# Side-chain replacements in a nanobody against an S23 ribosomal protein

The target was an S23 ribosomal protein from Bacteroidota, or possibly one domain of it.

Target sequence: MQNYKDLIVWQKSHLLILDIYRIARKFPKEEQYILTSQLKRACLSVVLNIVEGCGKYTDADTANFFQTSLGSIQETEYCLLLSKELEYINTEEYTQLEKSTGAIKGMLIALIKRIRDRSN

Starting nanobody, numbered sequentially along the chain: QVQLQESGGGLVQAGGSLRLSCAASGRTFGLAYVGWFRQAPGKEREFVATVNLYTDSIVYADFVKGRFTLSRDNAKNMVYLQMNSLKPEDTAVYYCGAALNPDEDHPAGDYDYWGQGTQVTVSS

Nothing was measured in the laboratory: all structures and effects on binding described here are computed predictions.

1. The replacement Y54→L, in CDR2 of the nanobody, gave a predicted loss. The tyrosine had rested against target residues I8, M107 and L111, and with leucine the complex could not be modelled reliably. A shorter, branched side chain may have covered this hydrophobic patch less well. The starting design remained the reference for comparison.

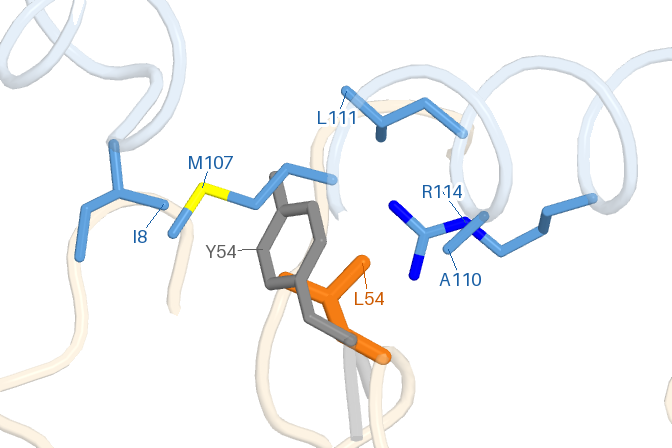
Y54→L near target I8, M107 and L111, with the old side chain in gray, the new one in orange and target residues in blue. In every panel, a dashed line is a polar contact in that particular model; a bond that most other predictions lack is treated as absent in the text.

2. With F29→D in CDR1, the predicted effect was negative. The phenylalanine had lain against target Q2, T62, F66 and I115, its backbone hydrogen-bonded to R114. The variant had no dependable docking arrangement and was dropped. Placing a small, charged group on this largely nonpolar surface was probably costly.

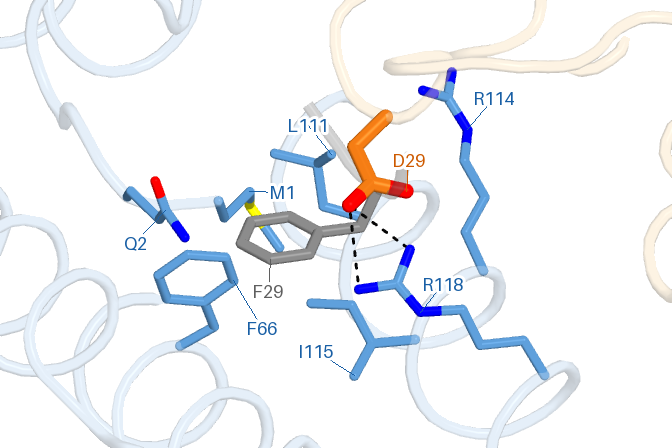
F29→D with target residues including Q2, F66, R114 and I115.

3. P102→F, in CDR3, came out ahead in the prediction. Proline had made no consistent contact, whereas phenylalanine reached target I8 and M107. The ring apparently extended the hydrophobic contact area beside nanobody Y54. This variant became the reference.

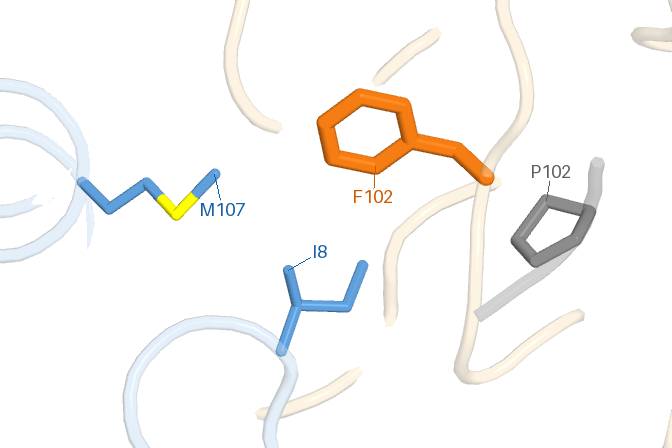
P102→F beside target I8 and M107, with the previous binder superposed on the new pose.

4. Y54→F was predicted to be damaging. In the reference, the tyrosine contacted target M107 and L111; without its hydroxyl, the nanobody could not be placed with confidence. No hydrogen bond had been identified for that group, so the contacts did not explain the result. Tyrosine was kept.

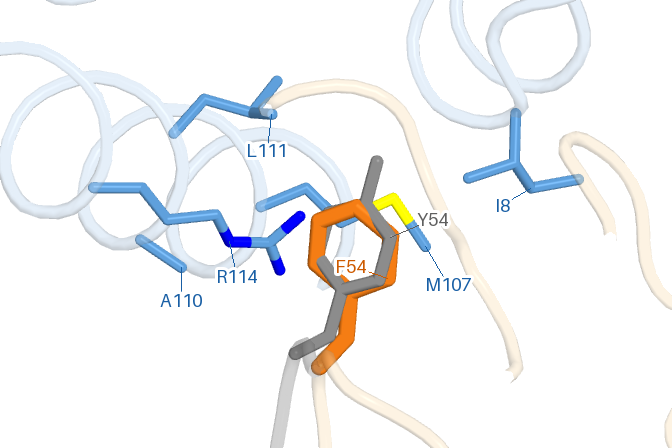
Y54→F with target I8, M107, A110, L111 and R114.

5. For G30→D, in CDR1, the model gave a large predicted loss. The glycine had only grazed target L7 and R114, and the variant found no well-defined position. Aspartate may have been poorly suited to the neighbourhood of the target's nonpolar L7 and acidic D6. The reference was unchanged.

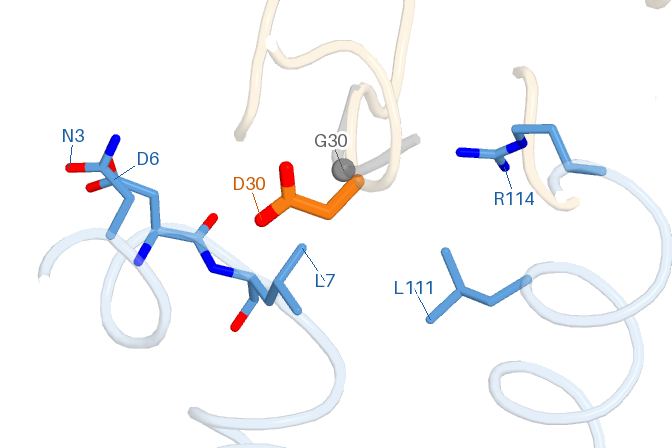
G30→D near target D6, L7 and R114, with the variant superposed on the earlier design's pose.

6. The F29→Y/G30→Y variant was much more likely to bind, by the model. Y29 preserved the contacts with target T62, F66 and I115 and the backbone bond to R114, while exchanging L7 for L111. Y30 spread across target Q2, N3, D6 and L7, where glycine had offered almost nothing. Nanobody L53 also settled against target R114, and Y54 left L111. The added surface at position 30 was a plausible contributor, but the replacements were not tested separately. Both entered the reference.

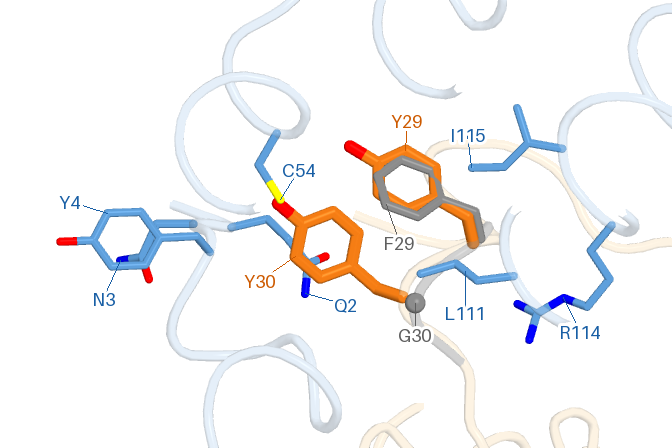
F29→Y/G30→Y with target residues including Q2, N3, L111, R114 and I115.

7. Y54→F/N101→H came out far behind in the prediction. F54 added target A110, L111 and R114 to the tyrosine's I8 and M107, and H101 pressed against I8 and Q11, which asparagine had only brushed. However, the nanobody shifted. Its R27 lost a hydrogen bond to the target C54 backbone, and its T28 lost one to R118. Y29 left target T62, gaining contact with R114 and a hydrogen bond to D59. The extra packing seemingly did not compensate for the disturbance of CDR1, and neither replacement was retained.

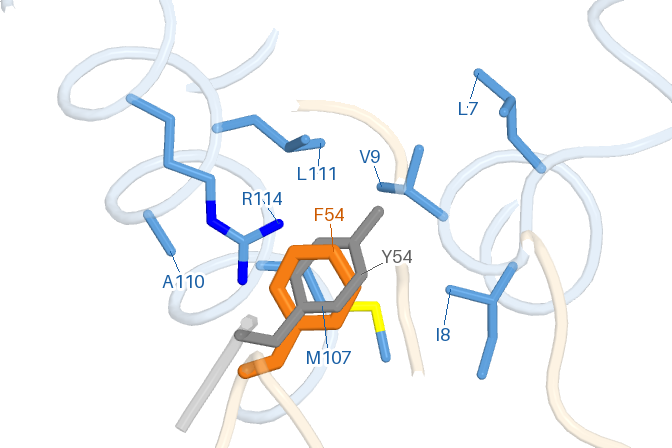
Y54→F, from the double variant, with target residues including I8, M107, A110, L111 and R114.

8. D103→S/G109→A, both in CDR3, produced a predicted gain. Neither position made lasting contact with the target before or after, and nanobody Y54 lost its contact with target I8. The contacts therefore offered no explanation, although a change in loop charge or flexibility was conceivable. The pair was carried forward.

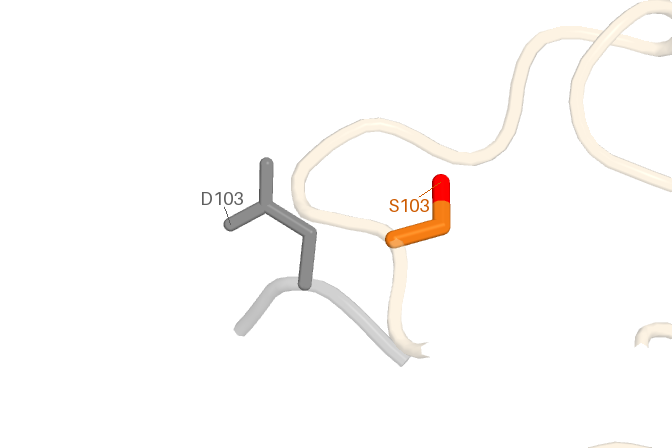
D103→S, with no target residue close enough to be drawn.

9. The predicted effect of A32→I/L100→T was strongly negative. A32, in CDR1, had lightly touched target I8, and L100, in CDR3, had skimmed Q2, D6 and I8. No reliable complex emerged for the variant. Two β-branched side chains may have distorted the loops, but the slight original contacts did not show which replacement mattered. The reference stood.

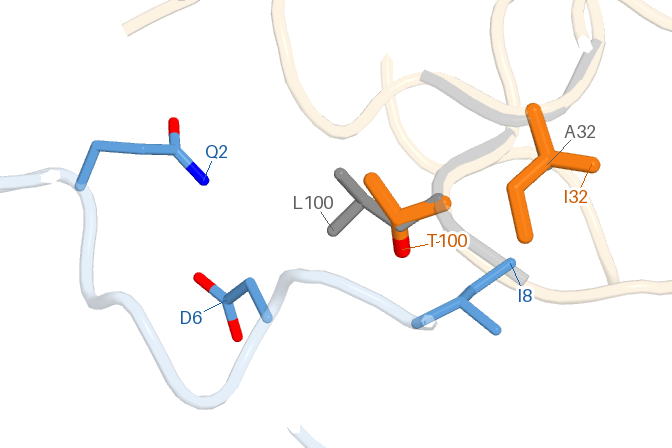
A32→I/L100→T near target Q2, D6 and I8, with the variant superposed on the earlier design's pose.

10. Y30→D left the nanobody much less likely to bind, by the model. The tyrosine had covered target Q2, N3, Y4, D6 and L7, whereas the variant's placement was uncertain. As in variant 5, aspartate presumably brought an unfavorable charge near target D6, and here it also removed a broad contact surface. Y30 was retained.

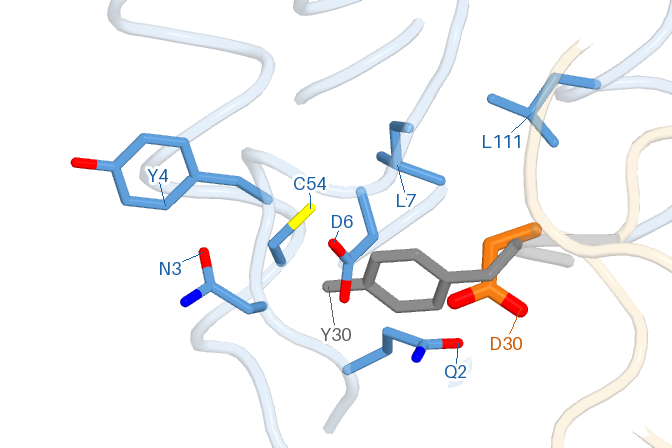
Y30→D with target residues including Q2, N3, Y4, D6 and L7.

11. R27→Y/N101→Y was predicted to be severely damaging. R27, in CDR1, had hydrogen-bonded to the backbone of target C54 and K56, while N101 had sat at the edge of I8 and Q11. The model could not settle on a complex. Loss of the arginine's hydrogen bonds, crowding by a ring at 101, or both could have been responsible. The variant was discarded.

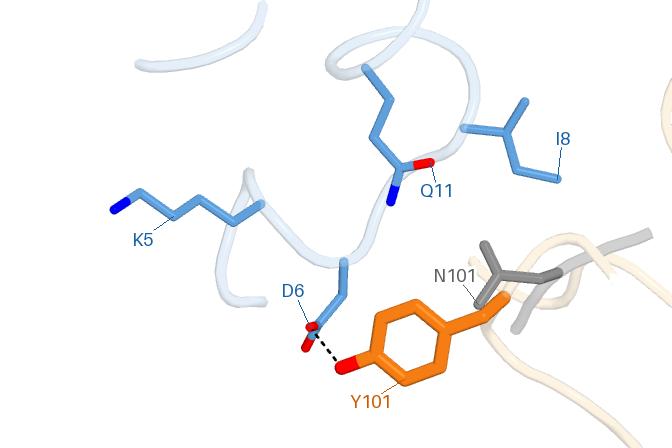
N101→Y, from the double variant, with target K5, D6, I8 and Q11.

12. A predicted loss followed F102→L. Leucine still contacted target I8 but no longer reached M107, and the backbone hydrogen bond between nanobody L53 and target R114 disappeared. Together with variant 3, this suggested that position 102 needed enough reach to span both hydrophobic residues. Phenylalanine stayed.

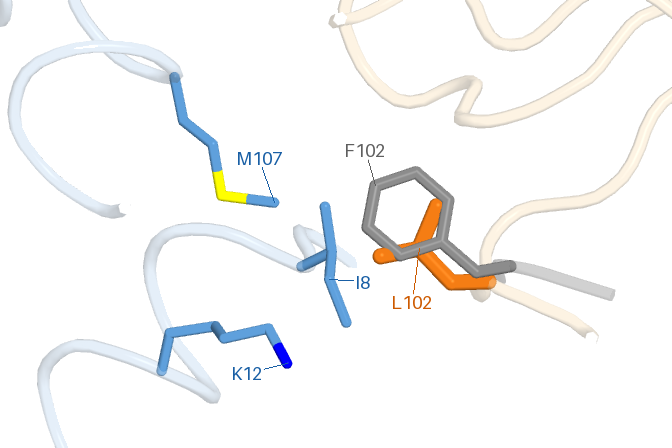
F102→L with target I8, K12 and M107.

13. N101→Q was predicted to be advantageous. Asparagine had made only marginal contact with target I8 and Q11, whereas glutamine hydrogen-bonded to Q11 and to the backbone of D6. One additional methylene probably brought the amide within reach of these partners without the bulk of a ring. This variant became the reference.

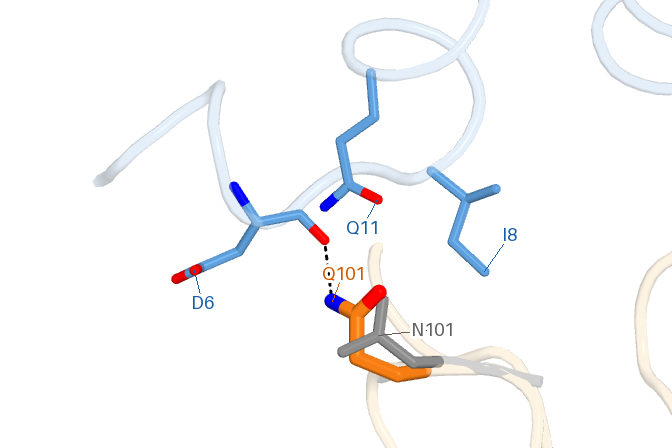
N101→Q with target D6, I8 and Q11.

14. Y29→R/F102→L resulted in a large predicted loss. Y29 had lain on target T62, F66 and I115, and F102 on I8 and M107; the variant could not be docked convincingly. The leucine had already been unfavorable alone, and arginine may have added a penalty by putting charge on a nonpolar patch near target R114 and R118. Neither was adopted.

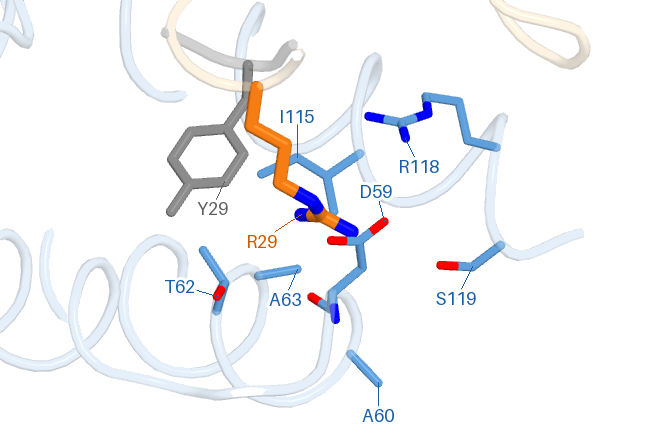
Y29→R near target T62, I115 and R118, with the variant superposed on the earlier design's pose.

15. Y29→F/Y30→F was predicted to be tolerated, with essentially no change. F29 kept the contacts with target T62, F66 and I115 and the backbone bond to R114. F30 kept Q2, N3, D6 and L7 but lost Y4, and both rings gained C54. The rings thus appeared to matter more than their hydroxyls. The reference kept its tyrosines.

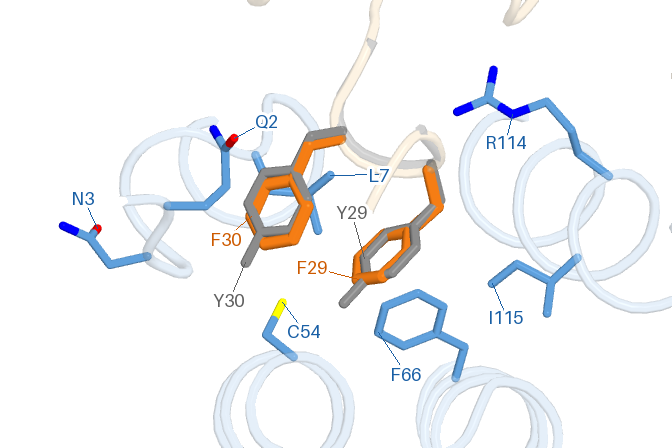
Y29→F/Y30→F with target residues including Q2, L7, C54, F66 and I115.

The best design overall was variant 13, carrying F29→Y/G30→Y/N101→Q/P102→F/D103→S/G109→A. It came out far ahead of the starting nanobody in the prediction, and its interface was modelled with confidence.

Final sequence: QVQLQESGGGLVQAGGSLRLSCAASGRTYYLAYVGWFRQAPGKEREFVATVNLYTDSIVYADFVKGRFTLSRDNAKNMVYLQMNSLKPEDTAVYYCGAALQFSEDHPAADYDYWGQGTQVTVSS

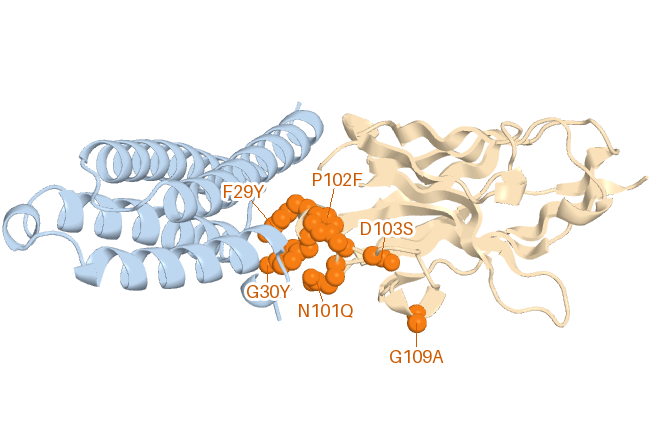
The final complex, with the target in pale blue, the binder in pale orange and side chains that differ from the start as orange spheres.

Against this target, the predictions favored aromatic side chains at four nanobody positions. Tyrosine or phenylalanine suited position 29, against target T62, F66 and I115, and position 30, against the N-terminal stretch around L7. Position 54, on target M107 and L111, specifically preferred tyrosine, while phenylalanine at 102 bridged target I8 and M107.

Hydrogen bonds complemented this packing. Glutamine was favored at 101, where it reached target Q11 and the D6 backbone. Nanobody R27 bonded to the backbone of target C54 and K56, and T28 to target R118, although neither was tested alone. Target R114 was a central partner, bonding to the backbone of nanobody residues 29, 31 and 53 and to framework N74. S103 and A109 were favored as a pair, without direct contact.

The predictions argued against charge at 29, aspartate at 30, leucine or phenylalanine at 54, and leucine at 102. Rings at 101 and A32→I/L100→T were also unfavorable, though only paired replacements supported that conclusion.